The target was an acyltransferase with the sequence: MDHEAHGIKPDETRQLGEIGKAIIGKNAWVGNNVTILKNSEIGDNSIVATGSVVTGKFPANFIIGGIPANFIEEV

The starting binder was a nanobody, numbered sequentially along its chain: QVQLQESGGGLVQAGGSLRLSCAASGSVTDDYRTTWYRQAPGKQREWVATMQDDGRQPYASSVEGRFTLSRDNAKNTVYLQMNSLKPEDTAVYYCNLVDTTGEYWGQGTQVTVSS

The predicted pose of the binder on its target:
Amino acid sequence: MDHEAHGIKPDETRQLGEIGKAIIGKNAWVGNNVTILKNSEIGDNSIVATGSVVTGKFPANFIIGGIPANFIEEV
Amino acid sequence: QVQLQESGGGLVQAGGSLRLSCAASGSVTDDYRTTWYRQAPGKQREWVATMQDDGRQPYASSVEGRFTLSRDNAKNTVYLQMNSLKPEDTAVYYCNLVDTTGEYWGQGTQVTVSS
Repeated sequence: MDHEAHGIKPDETRQLGEIGKAIIGKNAWVGNNVTILKNSEIGDNSIVATGSVVTGKFPANFIIGGIPANFIEEV
Repeated sequence: QVQLQESGGGLVQAGGSLRLSCAASGSVTDDYRTTWYRQAPGKQREWVATMQDDGRQPYASSVEGRFTLSRDNAKNTVYLQMNSLKPEDTAVYYCNLVDTTGEYWGQGTQVTVSS
């Protein structure tokens, strides 16, 4: 049950329809057409590649991407 | 459907070692990642390490060099070898699996490191 969630402010929670909240860290960059599923977390300074579907809690300072998003590289 | 079972937790003295297991049963797809999280009392759950299908094994800086992931594909099991344990490693350790069908969690296993 996905929803595209681009432009979420850092340190804010957001509820996307029926899917709970997600947390996006400070200075994180979220590409276009990213869907962030409930209870996901993207750490500070991390980068989410365009088109990704994020589920799970990701730490700071990583590039993540894909469907479902996985670790790609440290920033 | 995937079911996860953690095991291997227990009480150990500082400097000791434990090996946690996360065994997956059911219909696990080929493109999955297995992640260990931990949660100490009164703290938020934190990421520890991830075993990705492509061979990448990122670790949290607090455990890098001390914890090592490995996988036994015949048993659909991911292991977390925890060496040089410190009291601050005390937590419930949770196994998480994400594949193309969804996200799955185990019930957690308690690790207690005494000084």

All structures and binding effects reported here, however plausible, were computed rather than measured.

In the first step, the p.Thr50Met/p.Gln52Ser/p.Val98Leu variant's predicted affinity for the target decreased sharply. In the binder's CDR2, Thr50 had rested against target Phe71, while Gln52 had touched target Asn70 and Phe71 and hydrogen-bonded to the latter's backbone. In CDR3, Val98 had met target Thr55 and Pro68. The variant could not be placed reliably. Serine may have been too short to reach the backbone, but no edit was isolated, and the starting design remained the parent sequence.

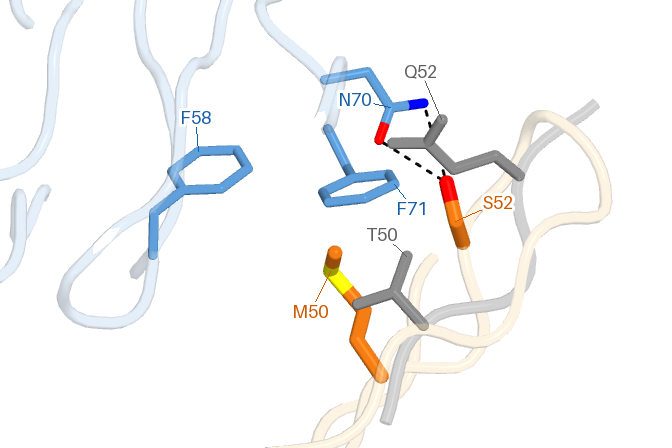
The p.Thr50Met/p.Gln52Ser edits near target Phe58, Asn70 and Phe71, with old side chains gray, new ones orange and target residues blue. These views use one predicted model apiece and draw its polar contacts as dashes; the text counts only contacts that most of the models share.

The p.Val28Ile/p.Thr34Ile/p.Thr100Tyr variant was set against the parent sequence, and its modelled binding was superior. Neither CDR1 position, 28 or 34, engaged the target steadily before or after. In CDR3, Tyr100 grazed target Pro68, whereas threonine had made no lasting contact. Aromatic rings pair well with proline, but so light a touch may not explain the gain, and the isoleucines could have acted within the binder. All three edits were carried forward.

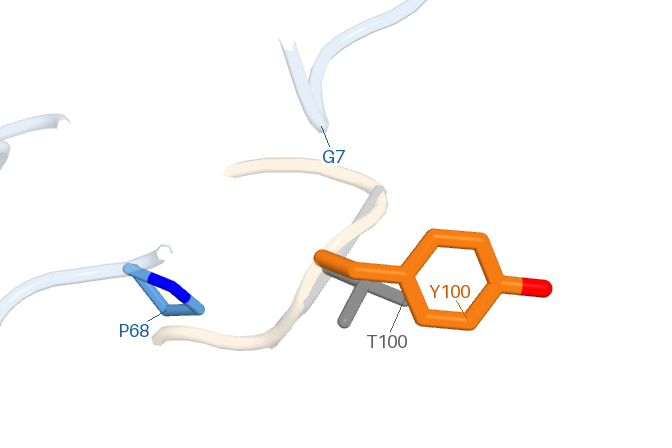
The p.Thr100Tyr edit near target Gly7 and Pro68, with the old binder overlaid on the new pose.

Carrying p.Arg56Lys/p.Val98Ser, the nanobody was predicted to bind about as well as the parent sequence. Arg56 in CDR2 had lain against target Ile72 and hydrogen-bonded to its backbone, while lysine only brushed target Phe71 and Ile72. Ser98 kept target Thr55 but lost Pro68, and binder Pro58 left target Phe62. New contacts may have compensated: the backbone of binder Asp99 bonded to target Thr55, and target Lys57 gained a salt bridge with binder Glu103 and contact with binder Trp105. Neither edit was kept.

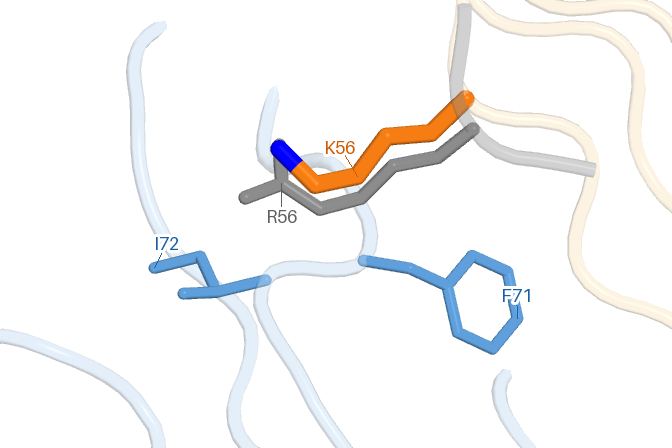
The p.Arg56Lys edit beside target Phe71 and Ile72.

The next step introduced p.Arg56Pro/p.Gly102Glu, and the computed effect was a tighter hold. Pro56 gave up arginine's hydrogen bond but lay against both Phe71 and Ile72 of the target, suggesting that a compact nonpolar ring suited this hydrophobic patch. Position 102 in CDR3 had no stable contact in either form. Elsewhere, binder Arg45 formed a salt bridge with target Glu41, binder Tyr100 and Thr101 reached target Ile67 and Leu37 respectively, and binder Val98 left target Pro68. Both edits entered the parent sequence, their separate contributions unknown.

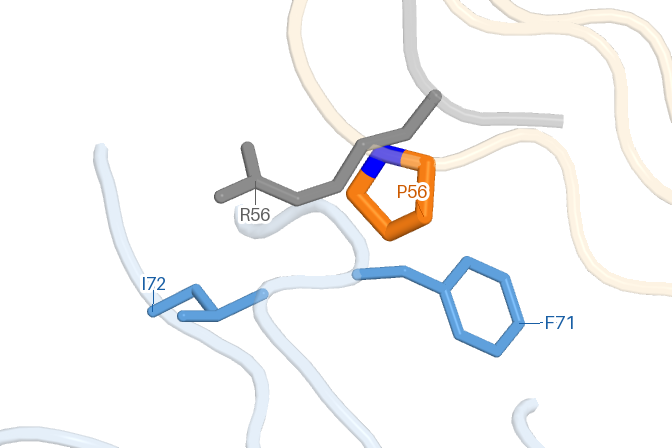
The p.Arg56Pro edit beside target Phe71 and Ile72.

The p.Thr50Arg/p.Val98Ala/p.Tyr100Phe edits left the predicted hold much looser than that of the parent sequence and were discarded. Binder Thr50 had contacted target Phe71, Val98 target Thr55, and Tyr100 target Ile67 and Pro68. No dependable complex emerged. A long, charged arginine may have fitted poorly against the phenyl ring, while alanine offered less surface for packing.

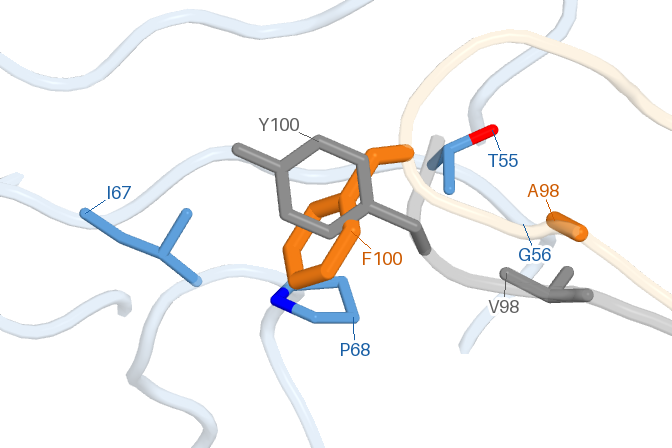
The p.Val98Ala/p.Tyr100Phe edits, overlaid on the earlier pose, near target Thr55, Ile67 and Pro68.

The p.Pro58Tyr/p.Tyr100Gly variant's computed affinity fell steeply, and the parent sequence stood. Pro58 in CDR2 had nestled against target Phe62 and Phe71, where tyrosine may have been too bulky. Glycine at binder position 100 removed the ring that had met target Ile67 and Pro68 and probably made CDR3 more flexible. With no trustworthy bound structure, these remained inferences.

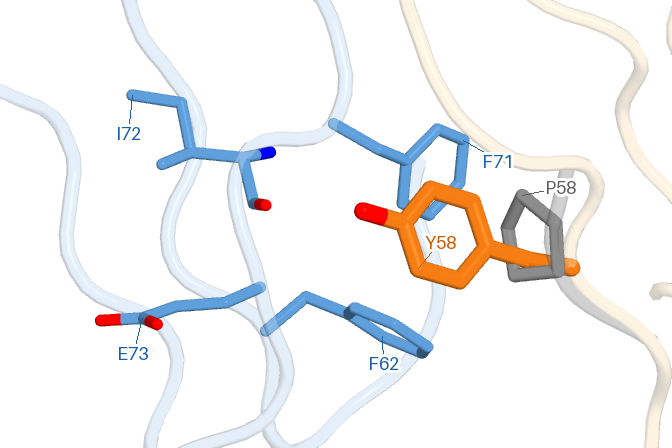
The p.Pro58Tyr edit, overlaid on the earlier pose, near target Phe62, Phe71, Ile72 and Glu73.

Set against the parent sequence, the p.Gln52Glu/p.Pro56Ser/p.Val98Ile variant was far inferior in predicted binding. It found no well-defined position on the target and was dropped. Glutamate resembles glutamine in shape but lacks its amide donor, which may have cost the bond to the backbone of target Phe71. Ser56 also offered less nonpolar surface to target Phe71 and Ile72, and Ile98 added bulk beside target Thr55.

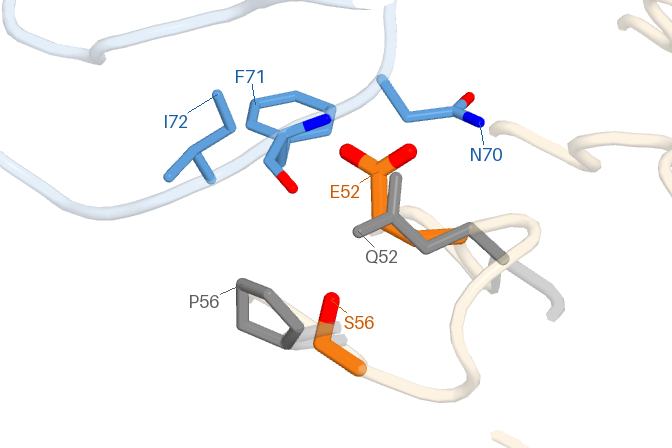
The p.Gln52Glu/p.Pro56Ser edits, overlaid on the earlier pose, near target Asn70, Phe71 and Ile72.

With p.Gln52Glu/p.Pro58Tyr/p.Tyr100Gly, the nanobody was expected to be a much weaker binder than the parent sequence, which was retained. These edits altered two partners of target Phe71 and removed the side chain facing target Ile67 and Pro68. The binding mode was unresolved, and since each edit had already appeared in an unfavorable combination, the step did not distinguish among them.

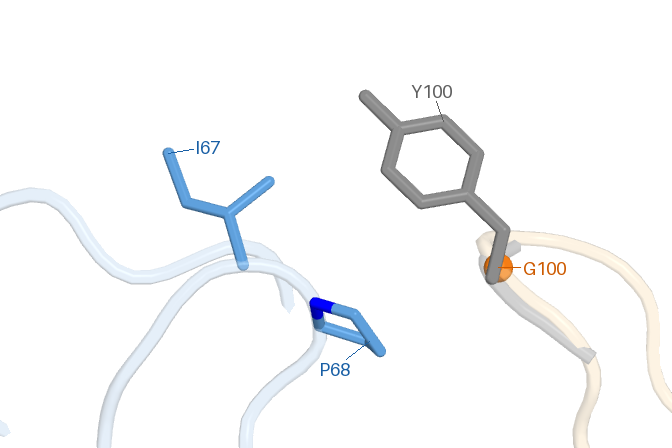
The p.Tyr100Gly edit, overlaid on the earlier pose, near target Ile67 and Pro68.

The following step made p.Gln52Trp/p.Tyr100Val/p.Thr101Leu, and the modelled hold became far looser. No convincing arrangement was obtained. Tryptophan may have crowded the site that glutamine occupied beside target Asn70 and Phe71, while the CDR3 edits reshaped the surface that had met target Leu37, Ile67 and Pro68. None was adopted.

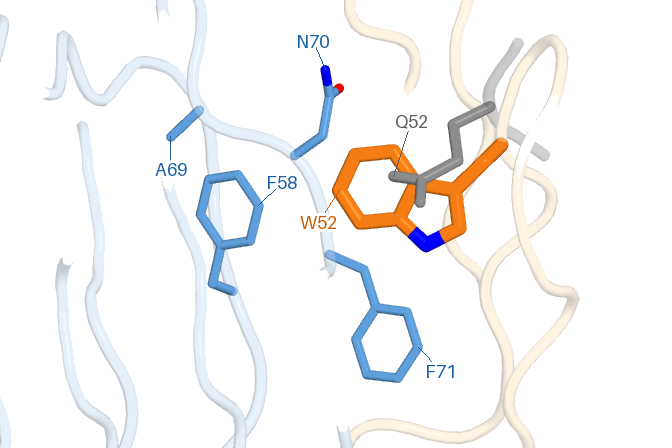
The p.Gln52Trp edit near target Phe58, Ala69, Asn70 and Phe71.

Introducing p.Arg33Glu/p.Pro58Tyr/p.Val98Pro left the predicted hold greatly weakened, so the parent sequence was unchanged. Arg33 in CDR1 had hydrogen-bonded to target Asn70 and to the backbone of target Thr55 and Ala69, while leaning on target Phe58. Glutamate is shorter and cannot donate to backbone carbonyls as arginine can. The variant's placement was uncertain, however, and the edits facing target Phe62, Phe71 and Thr55 could also have contributed.

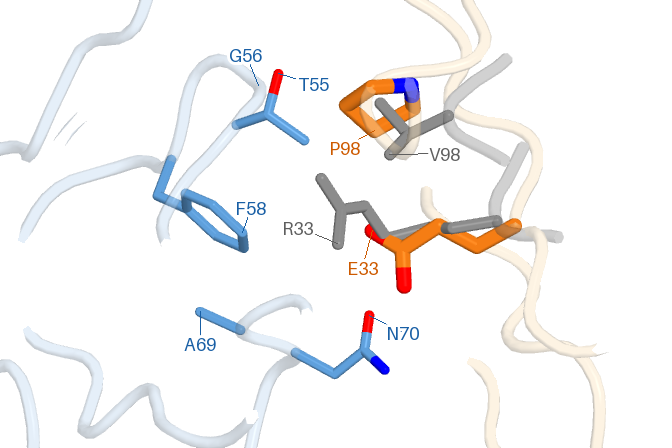
The p.Arg33Glu/p.Val98Pro edits, overlaid on the earlier pose, near target Thr55, Phe58, Ala69 and Asn70.

The p.Gln52Met/p.Pro58Ile variant's modelled affinity decreased greatly. It yielded no reliable complex and was set aside. Although both new side chains were hydrophobic, like target Phe62 and Phe71, methionine could not reproduce glutamine's bond to the target backbone, and isoleucine lacked proline's constraining ring. Hydrophobicity alone therefore seemed insufficient here.

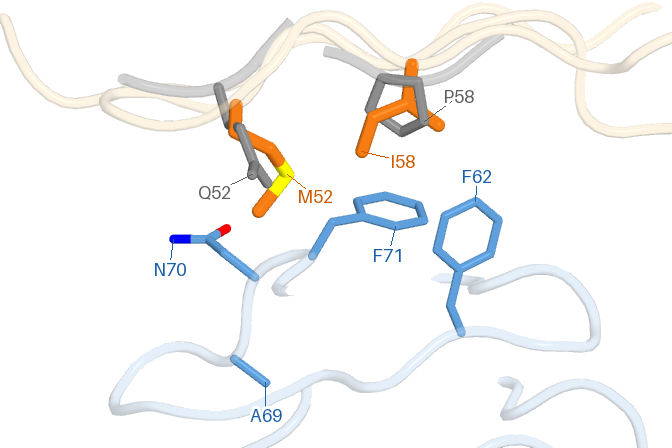
The p.Gln52Met/p.Pro58Ile edits, overlaid on the earlier pose, near target Phe62, Asn70 and Phe71.

When p.Pro56Phe/p.Pro58Leu/p.Tyr100Met was compared with the parent sequence, its computed binding was far poorer. The two CDR2 prolines had together covered target Phe62, Phe71 and Ile72, and larger, more mobile replacements may have spoiled that fit. Met100 also removed the aromatic partner of target Pro68. No new contacts could be assigned with confidence, and the edits were not retained.

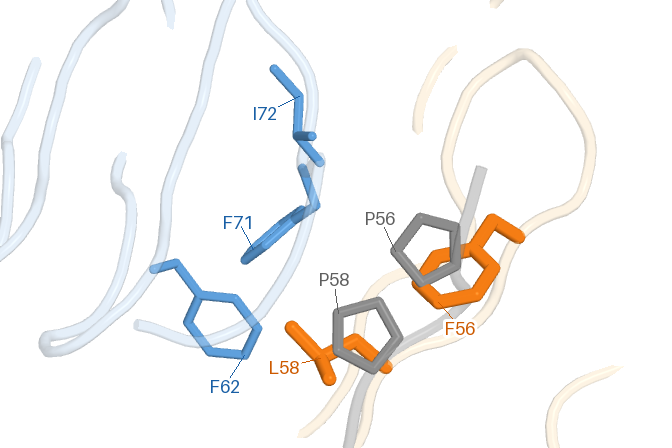
The p.Pro56Phe/p.Pro58Leu edits, overlaid on the earlier pose, near target Phe62, Phe71 and Ile72.

Bearing p.Tyr100Leu/p.Thr101Asn, the nanobody was predicted to be a weaker binder than the parent sequence. Leu100 kept neither of tyrosine's contacts with target Ile67 and Pro68, and Asn101 met target Pro68 instead of Leu37. Binder Val98 regained target Pro68, while binder Trp105 lost target Lys57. This rearranged CDR3 packing apparently failed to replace the lost hydrophobic contacts, and the edits were dropped.

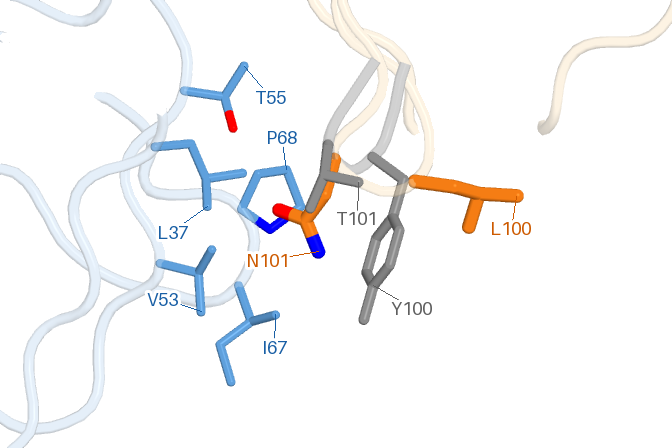
The p.Tyr100Leu/p.Thr101Asn edits near target Leu37, Ile67 and Pro68.

Another step introduced p.Arg33Asn/p.Tyr100Phe, and the predicted effect was a much looser hold. Asn33 still bonded to target Asn70 but lost both backbone bonds and the contact with target Phe58. Phe100 lay against target Leu37 and Thr55 instead of Ile67 and Pro68. Binder Pro56 also parted from target Phe71, and binder Arg45 and Trp105 from target Lys57. The losses suggested that arginine's reach and multiple donors mattered, although its edit was not tested alone. The parent sequence was kept.

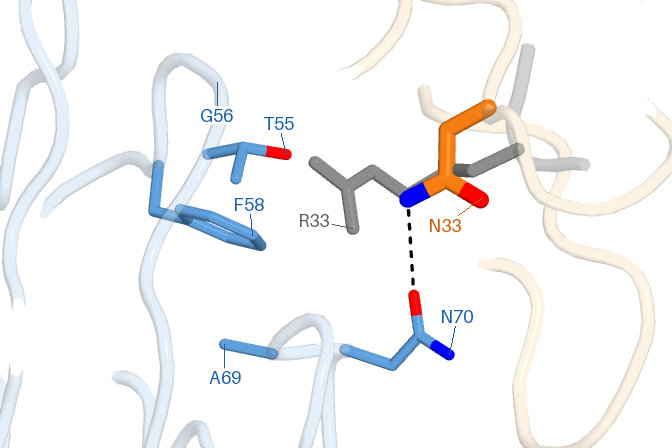
The p.Arg33Asn edit near target Thr55, Phe58, Ala69 and Asn70.

The p.Thr50Pro/p.Pro56Glu/p.Glu103Lys edits left the computed hold far looser and were rejected. In the parent sequence, Glu103 of CDR3 had formed a salt bridge with target Lys57, which lysine would be expected to repel. Glu56 brought charge toward target Phe71 and Ile72, and Pro50 may have distorted the binder's backbone beside the same patch. No settled complex was available to separate these explanations.

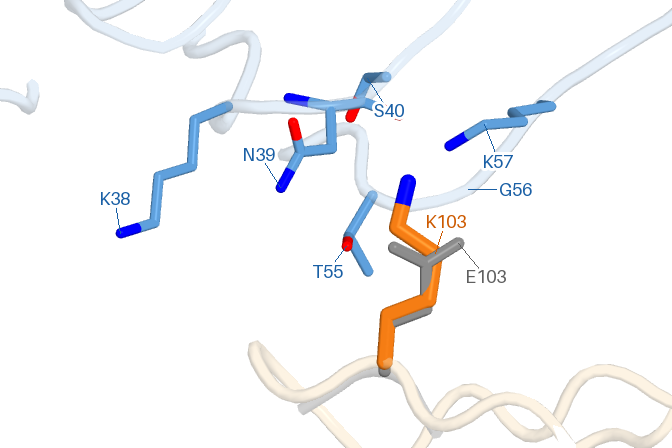
The p.Glu103Lys edit, overlaid on the earlier pose, near target Lys38, Thr55 and Lys57.

The p.Arg33Glu/p.Thr101Pro variant's predicted affinity dropped severely, and it was not carried forward. Its orientation on the target was indeterminate. Loss of arginine's bonds to target Thr55, Ala69 and Asn70 was again a plausible cause, though proline could also have bent CDR3 away from target Leu37.

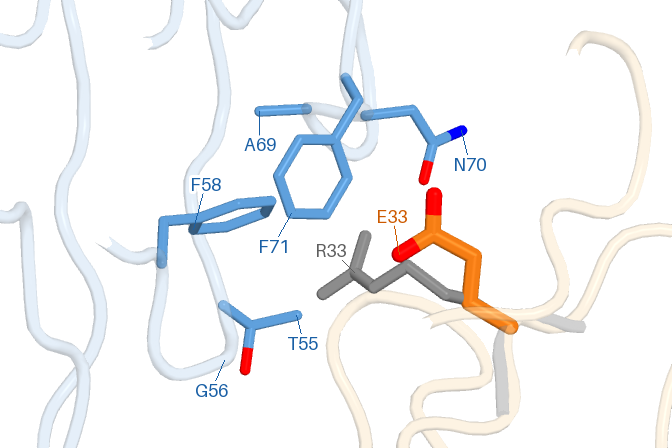
The p.Arg33Glu edit, overlaid on the earlier pose, near target Thr55, Phe58, Ala69 and Asn70.

The p.Val98Lys/p.Thr101Ile/p.Glu103Leu variant was set against the parent sequence, and its modelled binding was greatly inferior. Lys98 put a long, charged chain where valine had met target Thr55, Ile101 enlarged the partner of target Leu37, and Leu103 could not form a salt bridge with target Lys57. Without a credible bound structure the cause stayed open, and the parent sequence remained.

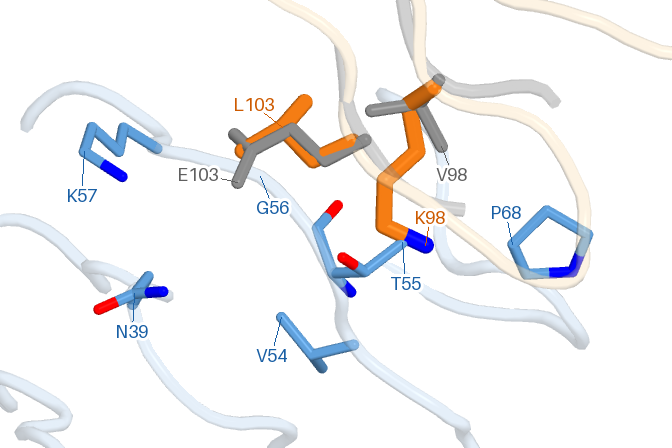
The p.Val98Lys/p.Glu103Leu edits, overlaid on the earlier pose, near target Thr55, Lys57 and Pro68.

Carrying p.Thr29Ser/p.Asp53Pro/p.Asp99Gln, the nanobody was predicted to be a stronger binder than the parent sequence. None of the replaced residues had touched the target consistently, nor did Ser29 in CDR1 or Gln99 in CDR3, and Pro53 in CDR2 only skimmed target Asn70. Binder Val98 recovered target Pro68, while binder Tyr100 lost target Ile67. These contacts did not explain the gain, although proline may have steadied CDR2. All three edits were kept.

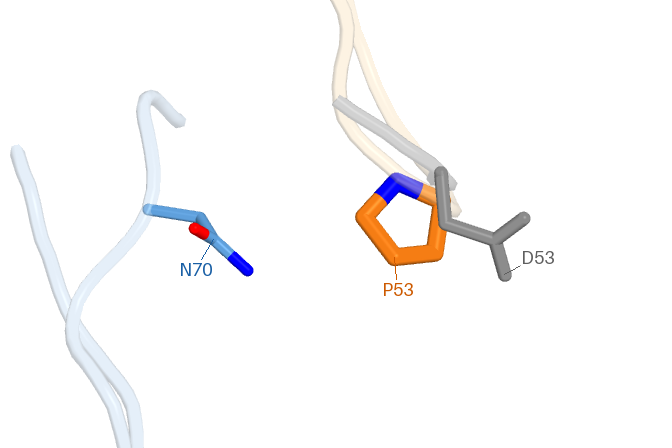
The p.Asp53Pro edit beside target Asn70.

The best design overall combined p.Val28Ile/p.Thr29Ser/p.Thr34Ile/p.Asp53Pro/p.Arg56Pro/p.Asp99Gln/p.Thr100Tyr/p.Gly102Glu. It was predicted to bind far better than the starting nanobody, with moderate confidence in the modelled interface.

Its sequence was: QVQLQESGGGLVQAGGSLRLSCAASGSISDDYRITWYRQAPGKQREWVATMQPDGPQPYASSVEGRFTLSRDNAKNTVYLQMNSLKPEDTAVYYCNLVQYTEEYWGQGTQVTVSS

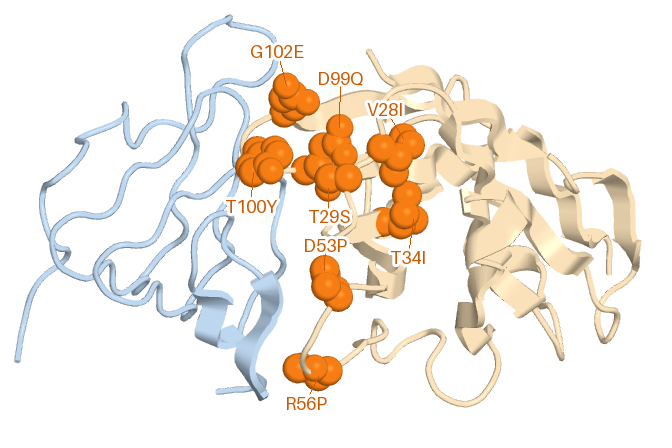
The whole final complex, with the target pale blue, the binder pale orange and side chains that differ from the start as orange spheres.

Taken together, the predictions favored a binder that hydrogen-bonded to the target's backbone and fitted closely around its hydrophobic patch of Phe62, Phe71 and Ile72. The backbone bonds came from a long donor at binder position 33, arginine, and a neutral amide at 52, glutamine. Compact side chains, binder Thr50, Pro56 and Pro58, covered the patch. Two framework residues, never edited, also contributed: Tyr37 bonded to the backbone of target Lys57, and Trp47 lay across target Pro59, Phe62 and Phe71. In CDR3, the small Val98 met target Thr55 and Pro68, and Thr101 met target Leu37. Serine was tolerated at 98 in one combination, and tyrosine remained favored at 100 without being a principal final contact.

The predictions disfavored combinations that shortened or reversed the charge of binder Arg33, replaced Thr50 or Gln52, enlarged Pro58, or removed the acid at 103, although grouped edits left each individual effect uncertain. The favored sets preserved these residues and otherwise changed positions with little direct contact, apart from the proline introduced at 56.